# Fitting a nanobody to a tail tube protein

The edge of a β-sheet poses an awkward chemical problem: a binder must cover small nonpolar side chains while satisfying backbone groups that would otherwise bond to water. The site considered here, on a tail tube protein from Pseudomonadota, combines strands and loops rich in threonine, valine and proline.

Target sequence: MSSTAYDSYLDDVLAGNITKGDTYYVMLVGSGYTENKGTHTKRSDITSEVSGTGYTAGGQAIVPTFTKDTTNHRVVVTFPQVAWANSTITARKAVYYKRRGGAASADELVCVDDFGADVSTSAGTFTLNATTITINTPA

Starting nanobody: EVQLVESGGGLVQAGGSLRLSCAASGSISNILAEGWYRQAPGKQRVVVASIQDDGTIFYSNSVKGRFTISRDNAKNTVYLQMNSLKPEDTAVYYCWLYKGPDDQYWGQGTQVTVSS

Predicted structure:
């Protein structure tokens, strides 16, 4: 599994469009979505969202944590583990985003996980492991 | 190792109020976040409210303006004040404590039932 921050994330943070206390969601997508970290900026850019029993379009709310790591000169953003119980779905990637409650074109992107393979459940629990991204403060 | 003990659940009429408490004990240093999740019958367990170590608070849209999370650091206790309760708030409420990616803890759950 690998995690990639969208370039727009830092621009949106600096602009005040994304803050720590915002509403964050994680959604699941299939292998048909190919992320472009440079040009994908909004939830409306995301394709191939999963469907199936136990999954609601748009995903679910998630609470990130933010840790200032002065030893390694970075901020660590961590999204905790979440699960979809009683699900029948197949997913390849997870996309983390800010949910404003309106159109998908208004929802800013944070990062995307690629699981490296399709992951399926059949009337079972789909568990998305914790995801960490880092924002380095170079010398 | 962390132990979480919830209390304060019960049956209440719509429009009423309840206050949930979650007392934490054990290895309770270096906490990054604490909060409340709920799980209605046949639904996923979803976040209701959280409070981070720097004081940042989150509420799900369904509870904003009605619920208030707070923390008493001296007692290592997190509270959820639930006002203007609706039947759709009926769920098992779980206390949640997060110390890192593979280091999260759950309470046993307390039932909240809101009758019309």
């Amino acid at each position: 599994m690998s995690s990639t921050a969208y370039d727009s994330y830092l621009d949106d943070v600096l602009a005040g469009n994304i803050t720590k206390g915002d509403t964050y969601y994680v959604m699941l997508v299939g292998s048909g979505y190919t992320e472009n970290k440079g040009t994908h900026t909004k939830r409306s850019d995301i394709t191939s969202e999963v469907s199936g029993t136990g999954y609601t379009a748009g995903g679910q709310a998630i609470v990130p944590t933010f840790t200032k790591d002065t030893t390694n000169h970075r901020v660590v953003v961590t999204f905790p583990q979440v699960a979809w119980a009683n699900s029948t779905i197949t997913a390849r990637k997870a996309v983390y985003y800010k949910r404003r409650g309106g159109a998908a074109s208004a929802d800013e992107l944070v990062c995307v996980d690629d699981f490296g393979a399709d992951v399926s459940t059949s009337a079972g629990t789909f568990t998305l492991n914790a995801t960490t991204i880092t924002i380095n403060t170079p010398a | 190792e962390v132990q979480l003990v919830e209390s304060g659940g019960g049956l209440v009429q719509a429009g009423g109020s309840l206050r949930l408490s979650c007392a934490a004990s054990g290895s309770i240093s270096n906490i990054l976040a604490e909060g409340w999740y709920r799980q209605a019958p046949g639904k996923q367990r979803v976040v209701v409210a959280s409070i981070q170590d720097d004081g940042t608070i989150f509420y799900s849209n369904s509870v904003k303006g009605r619920f208030t999370i707070s923390r008493d650091n001296a007692k290592n206790t997190v509270y959820l004040q639930m006002n203007s309760l609706k039947p759709e708030d009926t769920a098992v409420y779980y206390c949640w404590l997060y110390k890192g990616p593979d280091d999260q803890y759950w309470g046993q759950g307390t039932q909240v039932t809101v009758s019309s």

All structures and effects described here are computational predictions, and real binding may differ. Numbering runs sequentially along each chain and follows no antibody scheme. Mutations are always in the nanobody, and each mutant is built from and compared with the incumbent, the best design so far.

1. L32Q with Y98W weakens the modelled interaction. In the starting nanobody, Leu32 of CDR1 rests on target Thr65, while Tyr98 of CDR3 spans target Thr65 and Pro80. A polar amide and a larger ring may fit this shared patch poorly, but the mutant cannot be placed reliably, so its contacts are unknown.

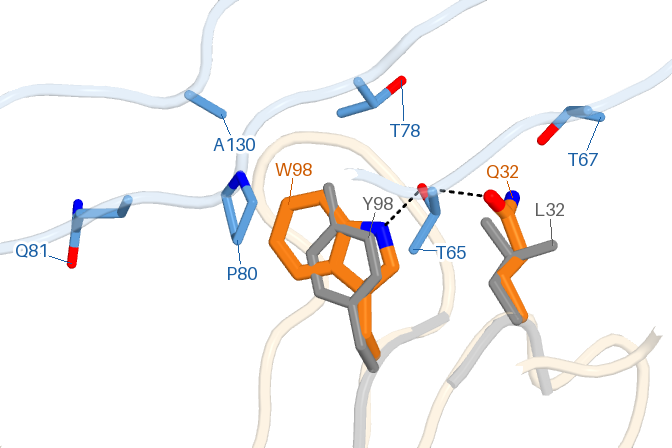
Y98W and L32Q near target Thr65, Thr78 and Pro80, with old side chains in gray, new ones in orange and target residues in blue. Here and below, any dashes link polar atoms that lie close in one sampled model; the text follows the consensus of the predictions, so the two can differ.

2. With Q52N, W96I and Y98A, the modelled interaction gets weaker. The incumbent's Gln52, in CDR2, hydrogen-bonds to the backbone of target Pro64, and its Trp96 and Tyr98 cover target Val63, Thr65 and Pro80. All three replacements are smaller, which could cost both reach and buried surface. No dependable arrangement emerges to show which matters.

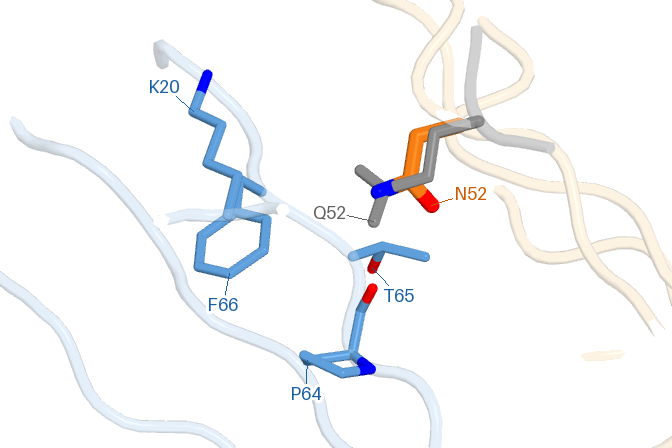
Q52N beside target Pro64, Thr65 and Phe66.

3. Combining D54N, I57F and P101N gives a weaker modelled interaction. Binder Asp54 forms a salt bridge with target Lys20, which neutral asparagine cannot reproduce. Binder Ile57 only grazes target Gly21, and binder Pro101 lies against target Thr78. Lost charge pairing is a plausible cause, though the mutant's placement is uncertain.

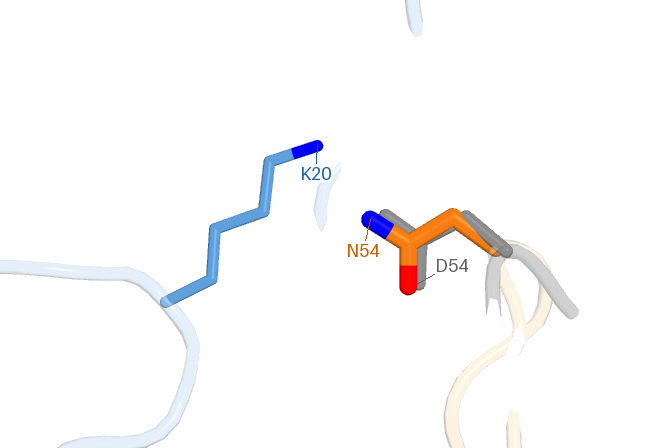
D54N and target Lys20, with the mutant laid onto the earlier design's pose.

4. The pair S50M and T56N weakens the modelled interaction. In CDR2, Ser50 sits against target Val63 and Thr56 against target Lys20. Methionine may be too long for the first space, while asparagine gives up threonine's methyl group in the second. Both ideas remain inferences, since this complex is poorly defined.

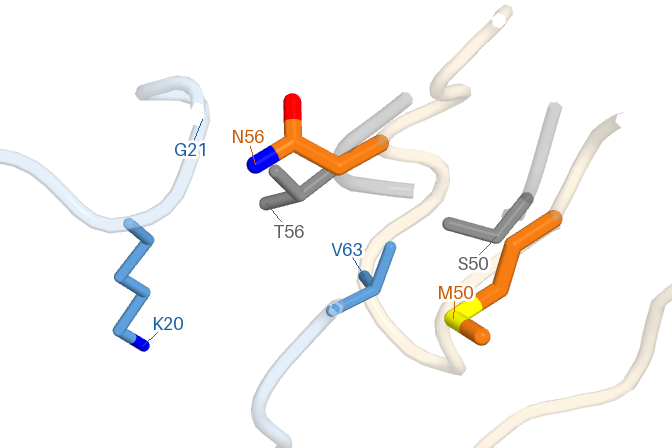
T56N and S50M with target Lys20, Gly21 and Val63.

5. After Q52E and Y98F, the modelled interaction is weaker. Glutamate resembles the binder's Gln52 in shape but cannot donate a hydrogen bond to the backbone carbonyl of target Pro64. Phenylalanine keeps the ring that meets target Thr65 and Pro80, dropping only the hydroxyl. The missing donor is a reasonable suspect, with no trustworthy structure to confirm it.

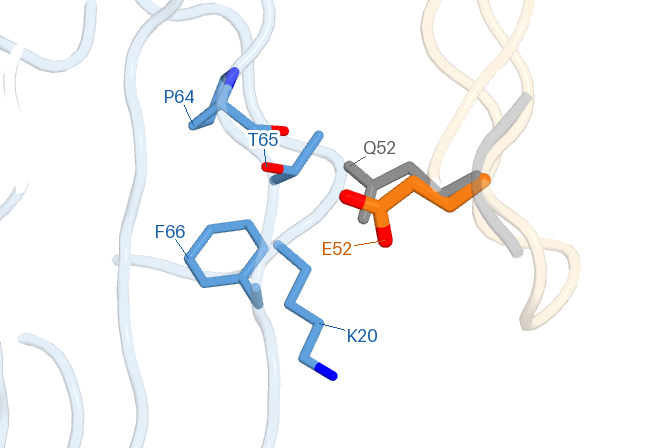
Q52E near target Pro64 and Phe66, with the mutant superimposed on the earlier design's pose.

6. The mutant carrying L32R, P101N and Q104L has a weaker modelled interaction. It puts polar groups where the incumbent presents hydrocarbon to target Thr65 and Thr78, and removes an amide at the fringe of target Pro80 and Gln81. Its position on the target is unresolved, so these effects cannot be separated.

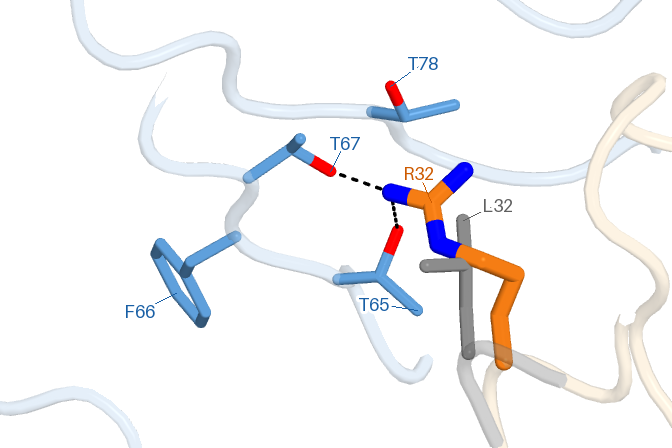
L32R beside target Thr65, Phe66, Thr67 and Thr78.

7. Together, I57L, F58H and Y98K make the modelled interaction weaker. The incumbent's Phe58 leans on target Thr23, and its Ile57 hardly reaches the target. Lysine at binder position 98 would bring a charge to target Thr65 and Pro80, where shedding water may be costly. The prediction offers no firm geometry to test this.

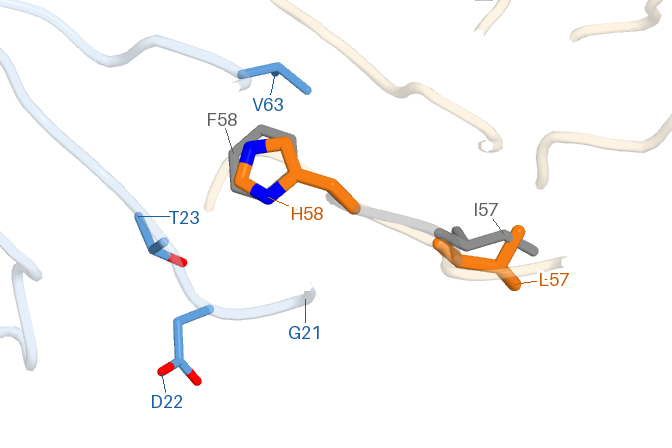
F58H and I57L near target Gly21, Asp22 and Thr23.

8. A33L plus P101S leaves the modelled interaction weaker. Binder Ala33 just skims target Thr65, so leucine might crowd that spot. Serine gives up the proline ring that meets target Thr78 and restrains CDR3. Either could contribute, as the mutant finds no convincing placement.

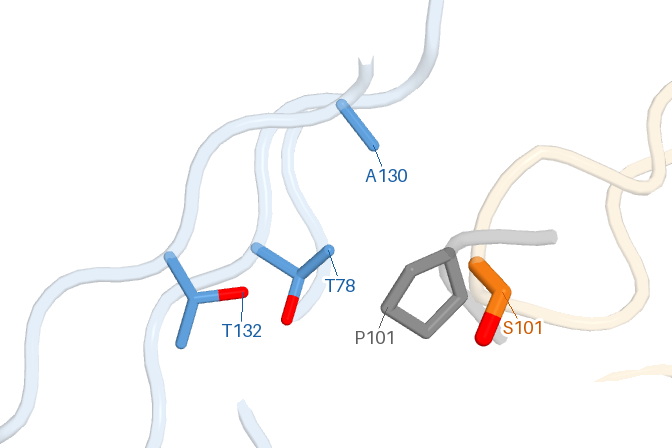
P101S with target Thr78, Ala130 and Thr132.

9. When S50N accompanies F58W, the modelled interaction weakens. Asparagine would face target Val63, whose side chain offers no hydrogen-bond partner, and tryptophan enlarges the ring beside target Thr23. Mismatched polarity and excess bulk are both possible, but the new contacts cannot be established.

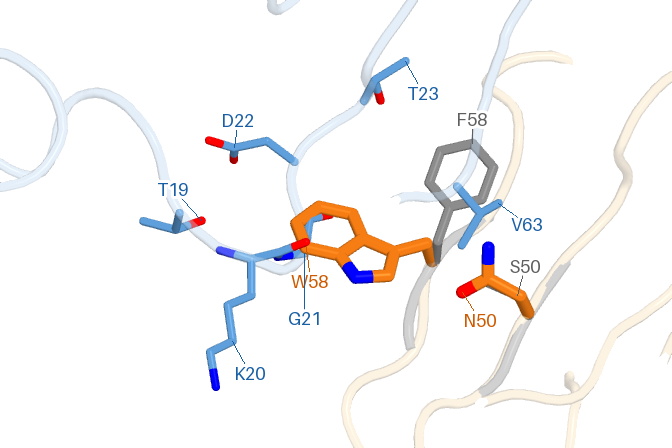
F58W and S50N near target Thr23 and Val63, with the mutant laid onto the earlier design's pose.

10. Introducing D54F and I57A weakens the modelled interaction. Phenylalanine removes the salt bridge to target Lys20, while alanine trims a marginal contact with target Gly21. The complex is again ill defined. As in mutant 3, the result suggests a role for the binder's Asp54 without isolating it. The starting nanobody remains the incumbent.

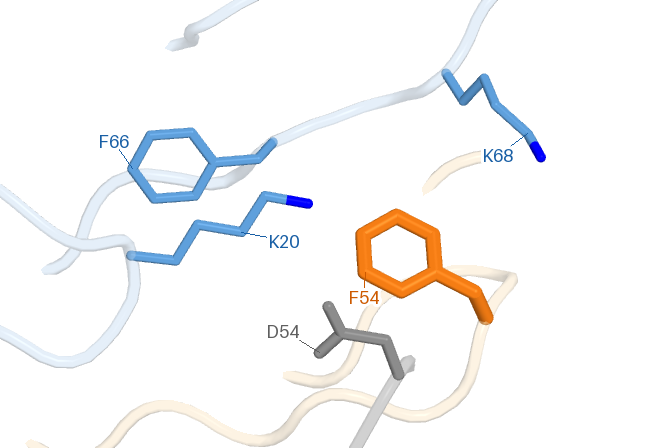
D54F among target Lys20, Phe66 and Lys68.

11. With I57L, F58G and P101R, the modelled interaction gets much stronger. Local contacts do not explain it: binder Leu57 and Gly58 merely brush target Gly21, and Arg101 of the binder lies loosely near target Thr78, Pro80 and Ala130. Elsewhere, framework Gln44 leaves target Trp84 and gains a hydrogen bond to the backbone of target Gly59. Binder Val47 now meets target Ile62, and binder Gln52 meets target Phe66. Removing a bulky ring or a rigid proline may let the whole face settle differently. All three mutations carry forward.

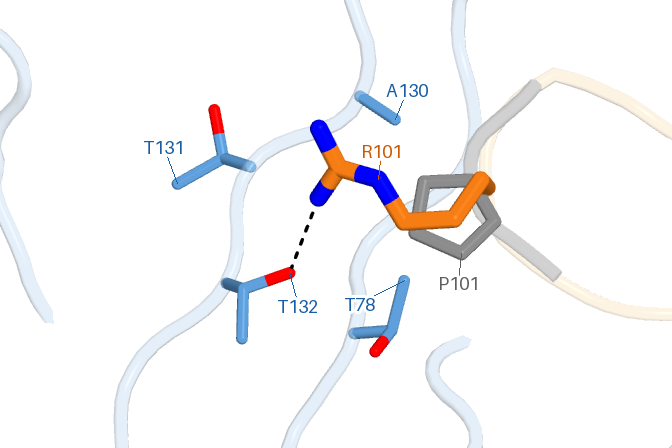
P101R beside target Thr78, Ala130, Thr131 and Thr132.

12. Q52N and the reversion L57I weaken the modelled interaction. Binder Asn52 loses the hydrogen bond to target Pro64 and the close fit against target Phe66, while either isomer at binder position 57 only grazes target Gly21. Framework contacts with target Gln60 and Ile62 also disappear. Asparagine, one methylene shorter than glutamine, probably lacks the necessary reach.

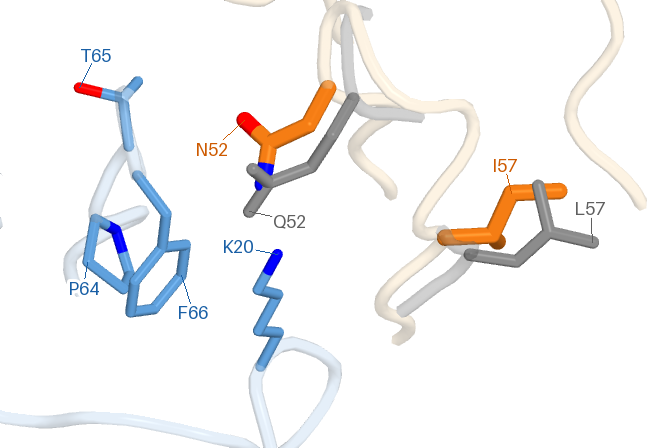
Q52N and L57I with target Lys20, Pro64, Thr65 and Phe66.

13. T56Y, G58S and R101F yield a much weaker modelled interaction. The local contacts look harmless: binder Tyr56 still rests on target Lys20, binder Ser58 adds a hydrogen bond to the backbone of target Gly21, and binder Phe101 stays peripheral. The binder's Asp102 even gains contact with target Gln81. However, the framework lets go of target Gln60 and Ile62. This hardly explains so large a decline, but it shows that an added hydrogen bond guarantees nothing.

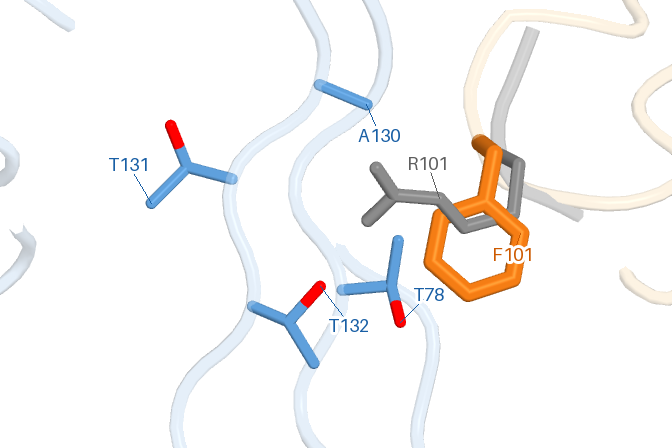
R101F near target Thr78, Ala130 and Thr132.

14. Pairing L32S with S50T strengthens the modelled interaction. Binder Ser32 keeps the contact with target Thr65, and binder Thr50 keeps that with target Val63. Framework Tyr37 now joins in against this valine, although framework Val47 loses target Ile62. Threonine's extra methyl may suit the nonpolar patch without the length of methionine or the amide of asparagine, and the smaller serine may ease the approach. Both mutations enter the incumbent.

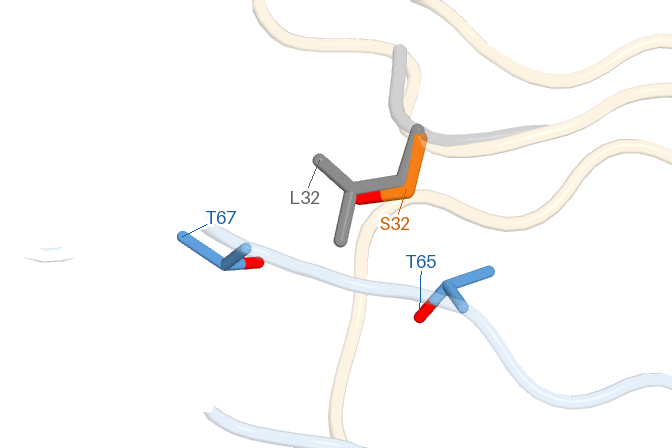
L32S beside target Thr65 and Thr67.

15. Under Y98L, R101V and Q104E, the modelled interaction becomes far weaker. Binder Leu98 retains target Thr65 but loses Pro80, and binder Val101 scarcely reaches target Thr78. Binder Glu104 loses the hydrogen bond that the incumbent's glutamine makes to the backbone of target Gln81, perhaps because a carboxylate lacks a donor. The nanobody shifts, and its Lys64 bonds to target Thr23, while its Ser32, Tyr37 and Gln44 lose their respective holds on target Thr65, Val63 and Gly59.

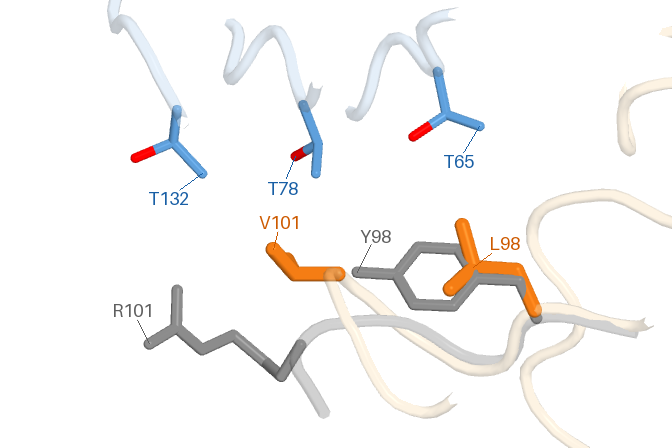
R101V and Y98L near target Thr65, Thr78 and Thr132, with the old binder laid onto the new pose.

16. The combination D53S, L57Q and D102L sharply weakens the modelled interaction. In the incumbent, these positions make only glancing contact with target Phe66, Gly21, Gln81 and Ala130, and the mutant has no reliable placement. Contacts therefore leave the result unexplained, although removing the aspartates could alter loop shape or charge balance.

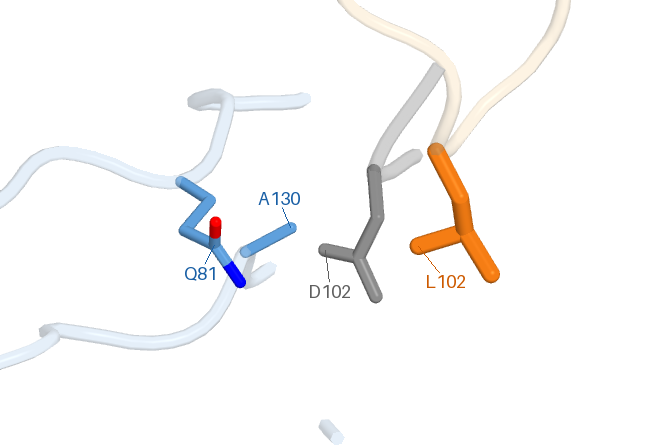
D102L with target Gln81 and Ala130.

17. Y98V together with D103S makes the modelled interaction stronger. Binder Val98 keeps target Thr65 and gives up Pro80, while binder position 103 has no lasting target contact before or after. The gains appear at binder Arg101, which forms a backbone hydrogen bond with target Thr65 and settles against target Val76, despite nearing the positive charge of target Arg74. CDR3 may have rearranged. Smaller size alone is an unlikely explanation, since alanine and leucine at position 98 appear in unsuccessful mutants; valine's branching or the new serine could matter. Both mutations are kept.

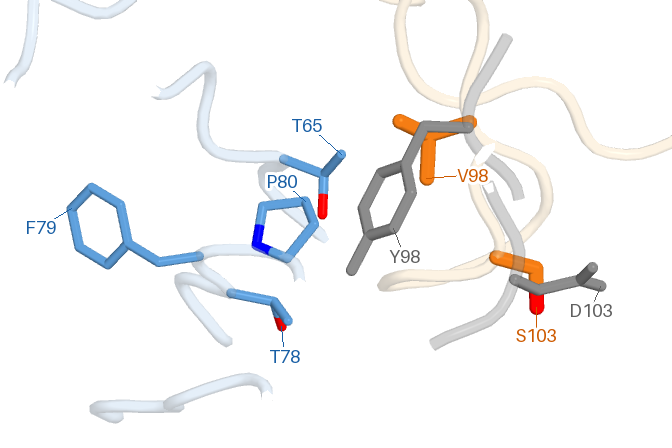
Y98V and D103S near target Thr65, Thr78, Phe79 and Pro80.

The best design overall is mutant 17, which carries L32S, S50T, I57L, F58G, Y98V, P101R and D103S. Its modelled interaction is much stronger than that of the starting nanobody, and its interface is predicted with confidence.

Final nanobody: EVQLVESGGGLVQAGGSLRLSCAASGSISNISAEGWYRQAPGKQRVVVATIQDDGTLGYSNSVKGRFTISRDNAKNTVYLQMNSLKPEDTAVYYCWLVKGRDSQYWGQGTQVTVSS

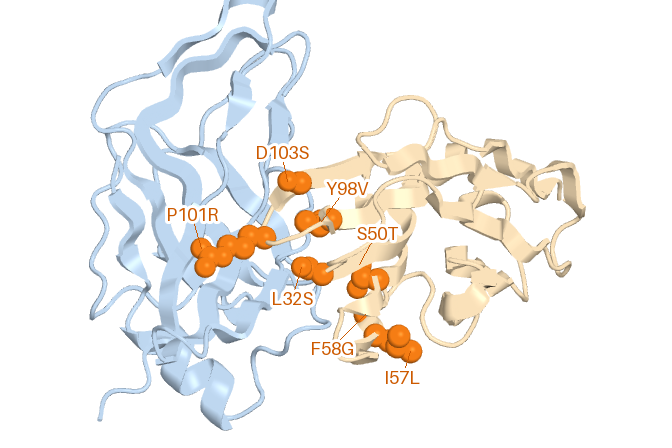
The whole final complex, with the target in pale blue, the binder in pale orange and side chains that differ from the start as orange spheres.

Against this target, the predictions favor a binder that surrounds target Val63 with nonpolar surface, supplied here by Tyr37, Val47, Thr50 and Trp96. Around that center, they favor amides that reach exposed backbone: binder Gln44, Gln52, Asn61 and Gln104 bond to target Gly59, Pro64, Arg100 and Gln81, respectively. Target Lys20 is best matched by an acid at binder position 54, with threonine alongside at 56.

Compact binder residues are preferred at several positions, with Ser32 and Val98 against target Thr65 and glycine at 58. In CDR3, Arg101 and Asp102 extend the interface over target Val76, Thr78, Pro80 and Ala130.

The predictions argue against shortening the binder's Gln52, turning its Gln52 or Gln104 into an acid, neutralizing its Asp54, or placing bulky groups at its positions 32, 50 and 58. Because every mutant combines several mutations, these preferences are best supported as combinations.